The target was a cupin 2 conserved barrel domain-containing protein from Chloroflexota, possibly a single domain of it: MAVYQSENVRVVRWHGSQHPSLSNISRLMNKEGLTPYHAIYTPNKRQPAHSHGFKKTFYVVEGAVEIDLPDSNVGYPLRAGDRVEIPAYVRYSLIVGASGAKCLEAALRPSRTTR

The starting design was a minibinder of 63 residues: MKLYARVKTPEGYIYVIFQYLKDGSPAVAAYAASDMDEPLVTVILESEERAYEVAELLVEEFR

Backbone model:
Amino acid sequence: MAVYQSENVRVVRWHGSQHPSLSNISRLMNKEGLTPYHAIYTPNKRQPAHSHGFKKTFYVVEGAVEIDLPDSNVGYPLRAGDRVEIPAYVRYSLIVGASGAKCLEAALRPSRTTR
Amino acid sequence: MKLYARVKTPEGYIYVIFQYLKDGSPAVAAYAASDMDEPLVTVILESEERAYEVAELLVEEFR
């Protein structure tokens, strides 16, 4: 399993015996209390660096992306089954692989409780 | 296709566009002003209500 990464970004690699499919990953996210949406990324696109006021949980279902942290000069490649947790206000960019990517993503807004 | 919002970023505008796919599914896409032919991301949803929720998340994401 992946360990703690820069700027509290957390990457977890797929290790389950089930195929990392849209339905299986969606169910896992639902068990975590998340409401995922299915995002489809155009091949070879790079999003400009940005941040957001919510924590994002991001699974790759198909294809590949890289999460770059420009403030730390580090990148984390993700492939099918991999998950990343990006805290609120962390600047990142998303680079889409040559085959595109299909992802399941969910936003968790900050609350007064961190439990 | 319907323009939901235009978001100003340091690198230019991002356009968040609401649309229906051929099968009737609601979808939201974000485009960079530099390439309005291919979106950065397209999100396909099961309802219009969720599409508007995700459109707002995309606006916040690039703001």
């Amino acid at each position: 399993m992946a360990v703690y990464q820069s700027e509290n970004v957390r990457v977890v690699r797929w290790h389950g015996s089930q195929h990392p499919s849209l339905s299986n990953i969606s169910r896992l996210m639902n068990k975590e209390g998340l409401t995922p949406y299915h995002a489809i990324y155009t091949p070879n696109k790079r999003q400009p660096a940005h941040s957001h006021g919510f924590k994002k949980t991001f699974y790759v279902v198909e294809g590949a992306v890289e999460i770059d942290l420009p403030d730390s000069n580090v990148g984390y490649p993700l492939r099918a089954g991999d998950r990343v947790e990006i805290p609120a206000y962390v600047r990142y960019s998303l680079i889409v692989g040559a085959s595109g990517a299909k992802c399941l993503e969910a936003a968790l807004r900050p609350s007064r409780t961190t439990r | 296709m319907k323009l939901y919002a235009r978001v100003k970023t340091p690198e230019g505008y991002i356009y968040v566009i609401f649309q229906y796919l051929k099968d009737g599914s609601p979808a939201v896409a974000a485009y960079a002003a530099s390439d309005m032919d291919e979106p950065l991301v397209t999100v396909i949803l099961e309802s219009e209500e969720r599409a508007y929720e995700v459109a707002e998340l995309l606006v916040e994401e690039f703001r």

The site ran along the target's strand from Tyr37 to Tyr41, continued through Thr42, Lys45 and Gln47, and included the His50 loop and nearby Phe54, Lys56, Tyr92 and Arg109. The binder paired its fourth strand with the target's strand, backbone to backbone, and laid its helix alongside. All the structures and binding effects described here were computed, and none was measured.

The first mutant changed leucine 40 to valine and valine 41 to tyrosine, both in the binder's fourth strand. Leu40 had only grazed the target, while Val41 had packed on the target's Ala39 and Tyr41. The predicted effect was negative. Val40 made a backbone hydrogen bond with the target's Thr42, but the new tyrosine kept only the aromatic contact and missed Ala39. A ring may fit this spot less closely than valine, though either mutation could have been responsible.

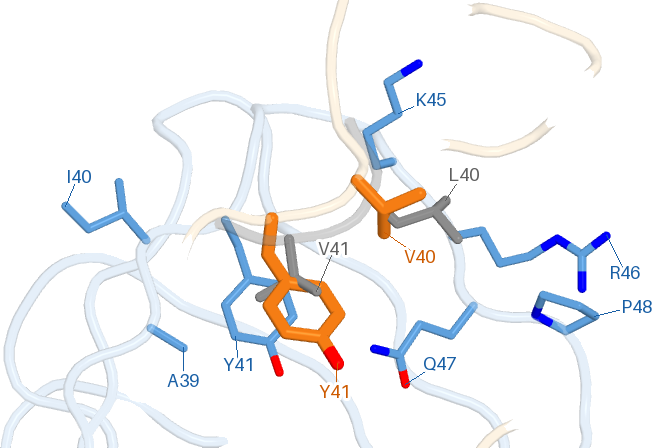
Leucine 40 to valine and valine 41 to tyrosine near the target's Ala39, Tyr41 and Lys45, with old side chains gray, new ones orange and target residues blue. Only one of the repeated predictions is pictured each time, with dashes for its possible hydrogen bonds; a bond that most other predictions lack is treated as absent in the text.

In the binder's helix, glutamate 61 was changed to methionine. The glutamate had hydrogen-bonded to the target's His50 and Tyr92, packed on His50 and His52, and formed a salt bridge with Lys56. This mutation was expected to reduce affinity. Methionine held only His50, by packing and a backbone hydrogen bond. Its uncharged side chain probably could not satisfy the polar groups that had surrounded the carboxylate.

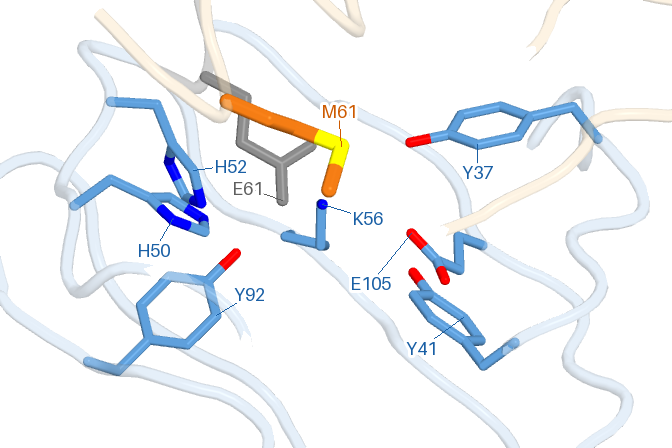
Glutamate 61 to methionine among the target's His50, His52, Lys56 and Tyr92.

Valine 41 to leucine was paired with leucine 57 to histidine. The valine had rested on the target's Ala39 and Tyr41, and the helical leucine on its Phe54 and Ala107. The pair came out behind in the prediction. Leu41 lost Ala39, and His57 merely brushed the target's Tyr37. Two nonpolar contacts had thus been disturbed at once, and either could account for the result.

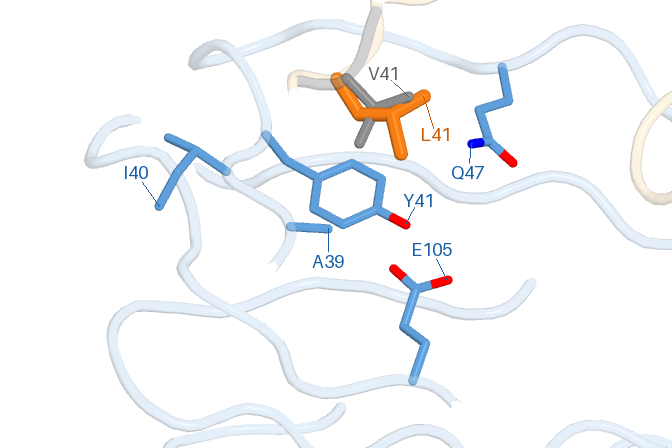
Valine 41 to leucine beside the target's Ala39, Ile40 and Tyr41.

Another mutant combined alanine 30 to leucine with threonine 42 to isoleucine. Ala30, in the third strand, had no lasting target contact, while the binder's Thr42 paired its backbone with the target's Ile40. By the model, this mutant was more likely to bind, and it became the best design so far. Ile42 kept the pairing, and Leu30 lightly touched the target's Gln47. The binder's Leu40 gained a backbone bond with the target's Thr42, and its Glu11 and Ile14 engaged the target's Arg46 and Pro48, respectively. The larger nonpolar side chains may have settled the sheet against the target.

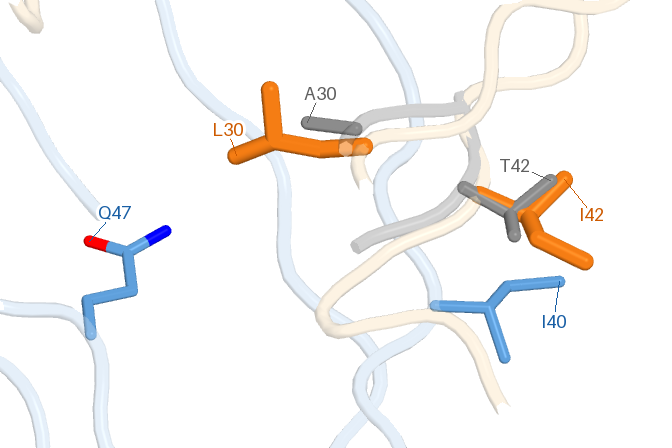
Threonine 42 to isoleucine and alanine 30 to leucine, with the target's Ile40 and Gln47.

Glutamate 11 to isoleucine and glutamate 61 to isoleucine were then made together. Glu11, in a loop, had met the target's Arg46 and Pro48, and Glu61 had held His50, His52, Lys56 and Tyr92. The predicted effect was strongly negative. The model could not place this binder with confidence, so no new contacts could be read. Removing two salt-bridging carboxylates was a plausible cause.

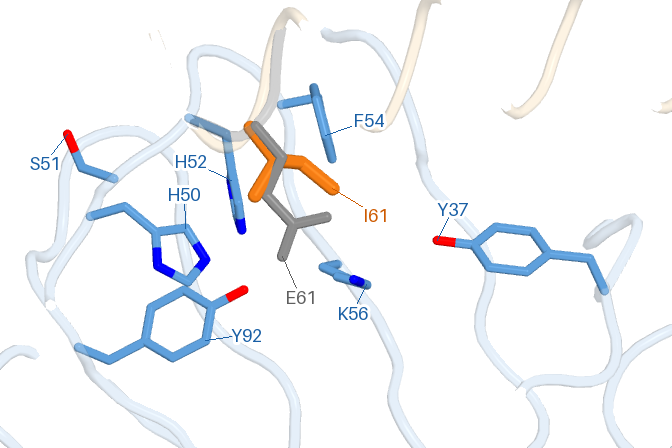
Glutamate 61 to isoleucine, laid onto the earlier design's pose near the target's His50, Lys56 and Tyr92.

The mutation of glutamate 38 to aspartate shortened a loop residue that had packed on the target's Thr42. Predicted affinity was essentially unchanged, and the glutamate stayed. Asp38 made a backbone hydrogen bond to the target's Lys45. With the charge preserved, side-chain length seemed to matter little.

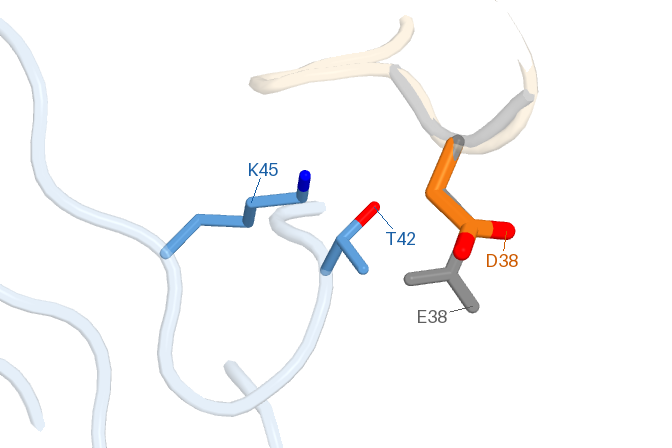
Glutamate 38 to aspartate near the target's Thr42 and Lys45.

Glutamine 19 to valine and alanine 32 to aspartate altered the second and third strands, at positions with no steady hold on the target. This mutant came out ahead in the prediction, and both mutations were carried forward. Neither new residue made a steady contact either. However, the binder's Tyr13 replaced Glu11 and Ile14 on the target's Pro48, Leu57 reached the target's Tyr37, and Glu61 reached its Phe54. The benefit was presumably indirect, perhaps through valine's preference for strands.

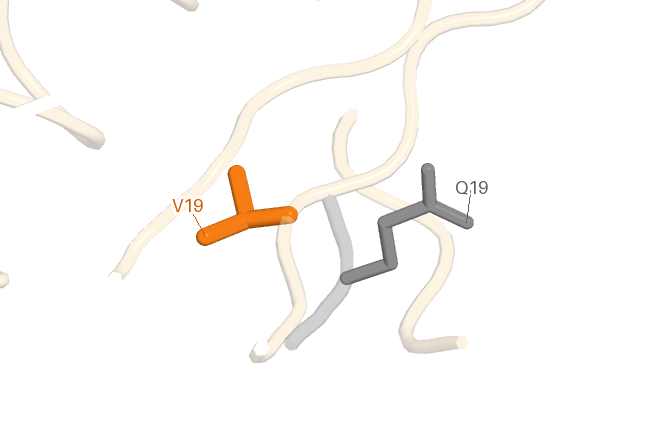
Glutamine 19 to valine, with no target residue close enough to be drawn.

Next came glutamate 61 to glutamine, at the residue that linked the target's His50, Tyr92 and Lys56 and packed on His52 and Phe54. The mutant was much less likely to bind, by the model. Glutamine hydrogen-bonded to His50 and Lys56 and still packed on His52 and Phe54, but the salt bridge and the Tyr92 bond were gone. Since the two side chains are nearly the same shape, the carboxylate itself appeared to be what mattered.

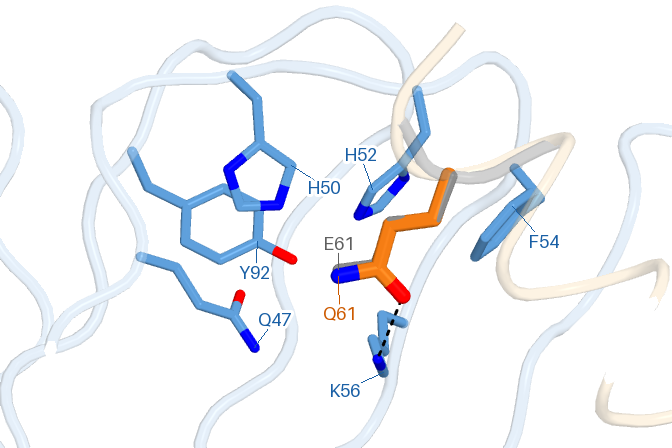
Glutamate 61 to glutamine among the target's His50, His52, Phe54, Lys56 and Tyr92.

Leucine 30 to asparagine was combined with leucine 40 to isoleucine. Leu30 had skimmed the target's Gln47, and Leu40 had packed on its Lys45 while pairing with its Thr42. A large reduction in affinity was expected. Asn30 still skimmed Gln47, and Ile40 kept the backbone bond but left Lys45. The binder also lost its Glu38 salt bridge to Lys45 and its Tyr13 contact with Pro48. Either a polar residue at 30 or altered branching at 40 might have shifted the sheet.

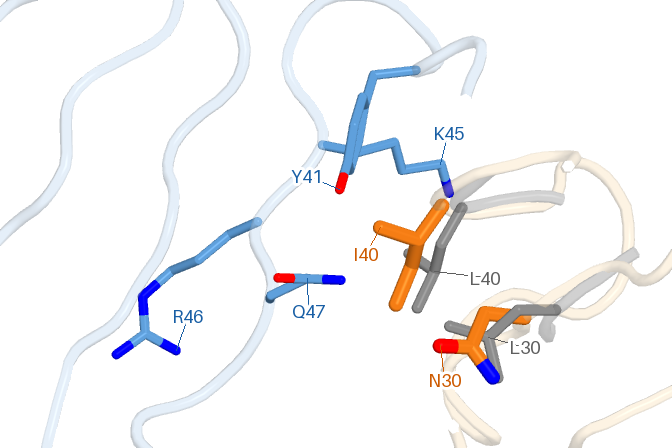
Leucine 40 to isoleucine and leucine 30 to asparagine, near the target's Tyr41, Lys45 and Gln47.

Glutamate 38 to leucine came with glutamate 60 to glutamine. These binder residues had formed salt bridges with the target's Lys45 and Arg109, respectively, and Glu38 had also packed on its Thr42. The mutant fell far behind in the prediction. Leu38 kept the packing, Gln60 hardly reached the target's Phe54, and the binder's Leu57 slipped off that ring. Losing both bridges together, or the helix packing, may have been the cause.

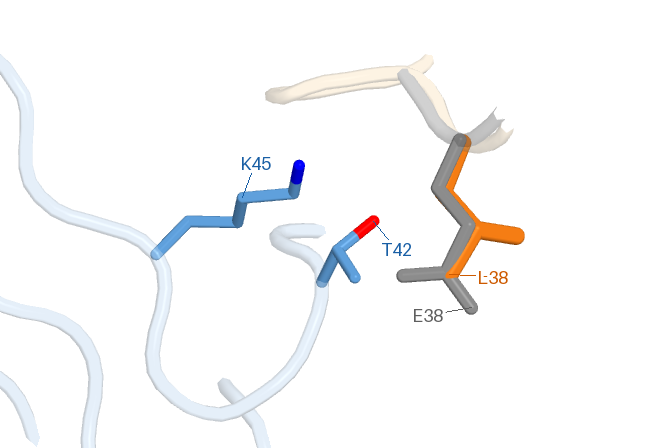
Glutamate 38 to leucine beside the target's Thr42 and Lys45.

The following mutant carried leucine 45 to histidine and leucine 57 to asparagine. Leu45, in a loop, had lain just within reach of the target's Tyr37, whereas Leu57 had packed on Tyr37, Phe54 and Ala107. The predicted effect was large and negative. His45 packed on Tyr37, but Asn57 made no steady contact. Like histidine before it, a polar residue at 57 seemed a poor match for this nonpolar patch, although neither was tried alone.

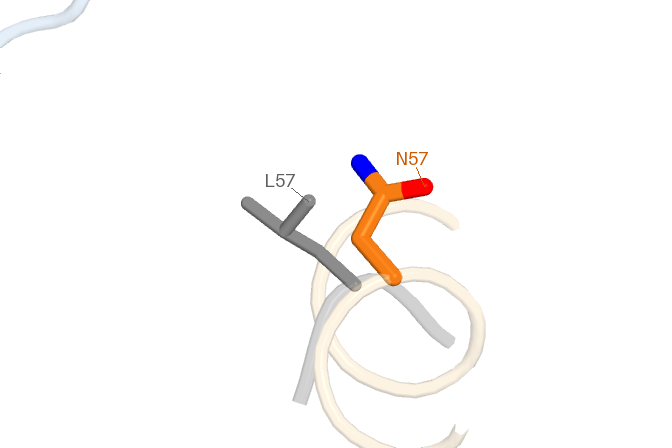
Leucine 57 to asparagine, with the old binder laid onto the new pose and no target residue close enough to be drawn.

Isoleucine 42 to tryptophan enlarged a strand residue whose backbone paired with the target's Ile40. This was expected to reduce affinity sharply. Trp42 kept its own pairing, but the binder's Ile44 lost its backbone bond with the target's His38. The bulky indole probably pried the two strands partly apart.

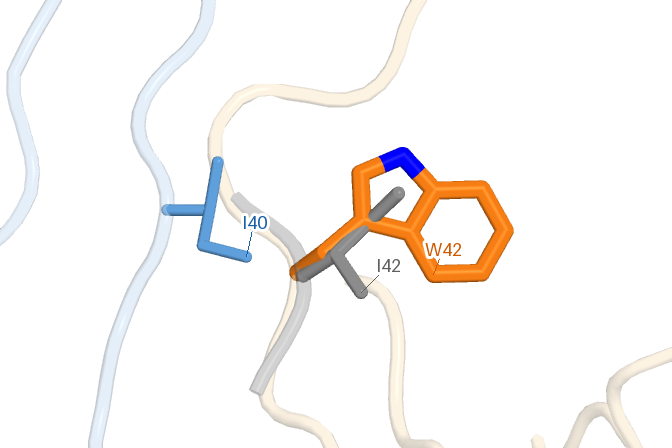
Isoleucine 42 to tryptophan next to the target's Ile40.

Changing aspartate 35 to asparagine neutralized a loop residue that had formed a salt bridge with the target's Lys45. The prediction scarcely moved, and the mutation was not adopted. Asn35 made only glancing contact with the lysine. The binder's Glu38 kept its own bridge and now packed there too, which may have compensated.

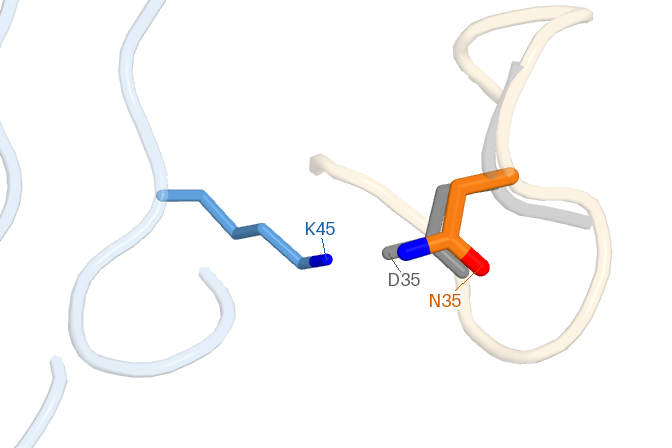
Aspartate 35 to asparagine near the target's Lys45.

Leucine 30 to alanine and isoleucine 42 to threonine restored two starting residues. The leucine had brushed the target's Gln47, and the isoleucine had paired with its Ile40. The model made this mutant far less likely to bind. The threonine kept the pairing, but Ala30 lost touch, and the binder's Leu40 lost its backbone bond with the target's Thr42. The binder's Glu61 also lay near the like-charged Glu105 of the target. This supported the idea that the nonpolar pair steadied the sheet, without showing which member mattered more.

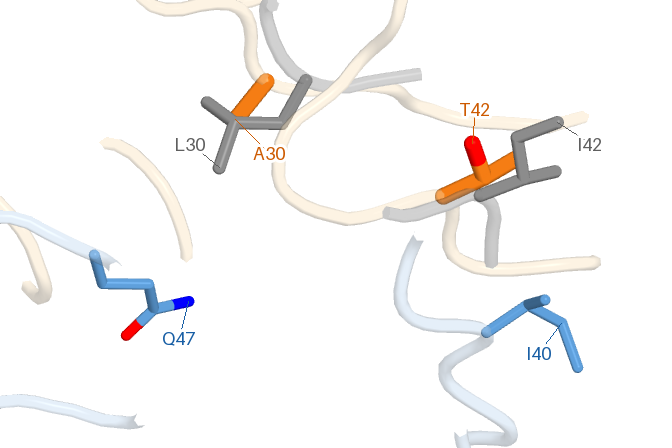
Isoleucine 42 to threonine and leucine 30 to alanine, with the target's Ile40 and Gln47.

Phenylalanine 18 to tyrosine and leucine 21 to glutamate affected a strand residue and a loop residue, neither in regular contact with the target. The mutant finished about level in the prediction and was set aside. Both new residues stayed clear of the target. The bridge from the binder's Glu38 to the target's Lys45 disappeared, suggesting that it was dispensable on its own.

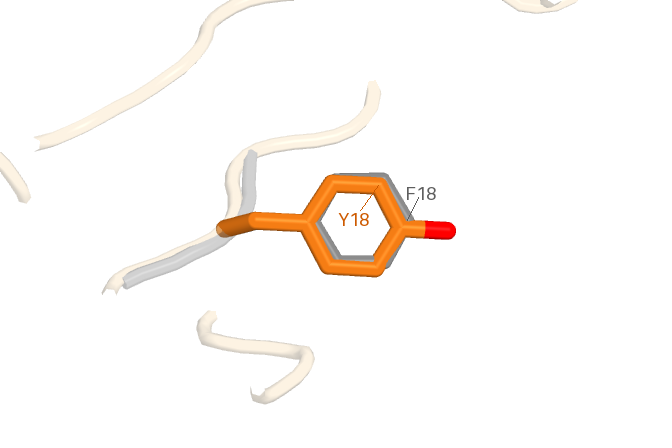
Phenylalanine 18 to tyrosine, with no target residue near enough to be drawn.

Glutamate 61 to threonine put a short side chain where the carboxylate had engaged the target's His50, Lys56 and Tyr92. Expected affinity dropped steeply. Thr61 did no more than pack on His50. It apparently lacked both the reach and the charge for this polar cluster.

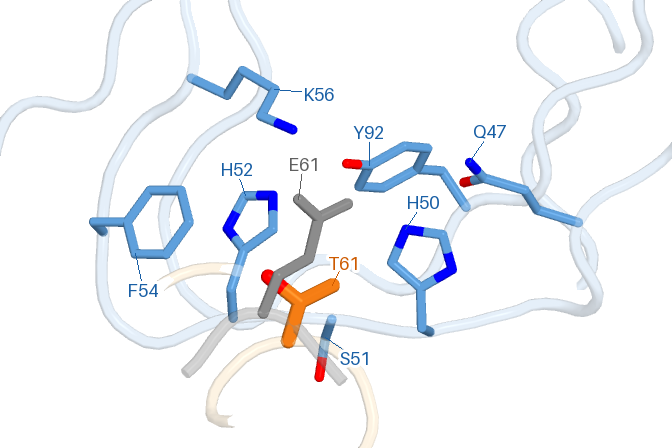
Glutamate 61 to threonine, with the target's His50, His52, Lys56 and Tyr92.

In the first strand, lysine 8 to glutamate reversed the charge of a residue with no persistent target contact. The mutation was expected to enhance affinity, and it joined the best design so far. Glu8 made no steady contact either, so the contacts offered no explanation. A more negative binder may have suited a site rich in lysine and arginine.

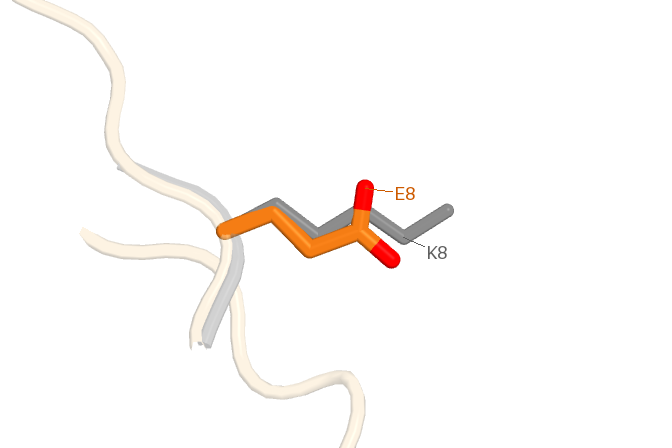
Lysine 8 to glutamate, with no target residue close enough to be shown.

Glutamate 11 to glutamine was tried with glutamate 60 to tyrosine. By now Glu11 only grazed the target's Ala49, while Glu60 still bridged to its Arg109. The predicted effect was neutral, and neither mutation was kept. Gln11 stayed by Ala49, Tyr60 packed on the target's Phe54, and the binder's Phe62 left Gln47. Aromatic packing may have made up for the lost salt bridge.

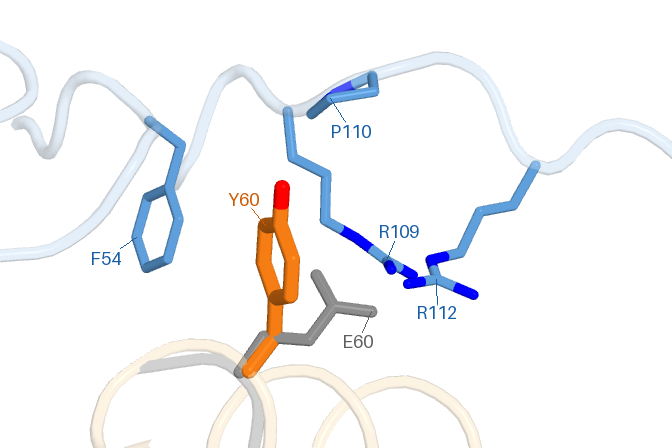
Glutamate 60 to tyrosine near the target's Phe54 and Arg109.

The best design overall carried lysine 8 to glutamate, glutamine 19 to valine, alanine 30 to leucine, alanine 32 to aspartate and threonine 42 to isoleucine. It came out far ahead of the starting design in the prediction, with a confidently modelled interface.

Its sequence was: MKLYARVETPEGYIYVIFVYLKDGSPAVALYDASDMDEPLVIVILESEERAYEVAELLVEEFR

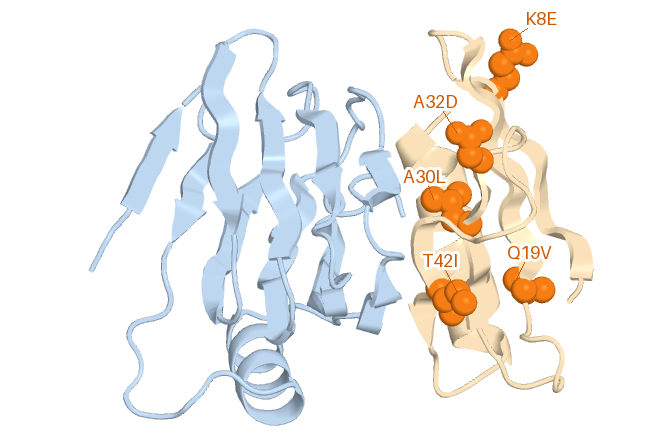
The whole final complex, with the target pale blue, the binder pale orange and side chains that differ from the start as orange spheres.

For this target, the predictions favored a binder strand whose residues 40, 42 and 44 paired with the backbone of the target's Thr42, Ile40 and His38. They favored compact valine at binder position 41, and Leu30 together with Ile42, while tryptophan at 42 was something to avoid. In the helix, they favored nonpolar Leu57 against the target's Tyr37, Phe54 and Ala107 and, most clearly, Glu61 among its His50, Lys56 and Tyr92. Every mutant that replaced this glutamate fell behind, even the one with glutamine.

The outer salt bridges from the binder's Asp35, Glu38 and Glu60 each looked expendable, but the model disfavored the mutant lacking the latter two. The predicted gains came from positions with little or no side-chain contact, so the favored approach was to preserve the central contacts and adjust the sheet and charge around them.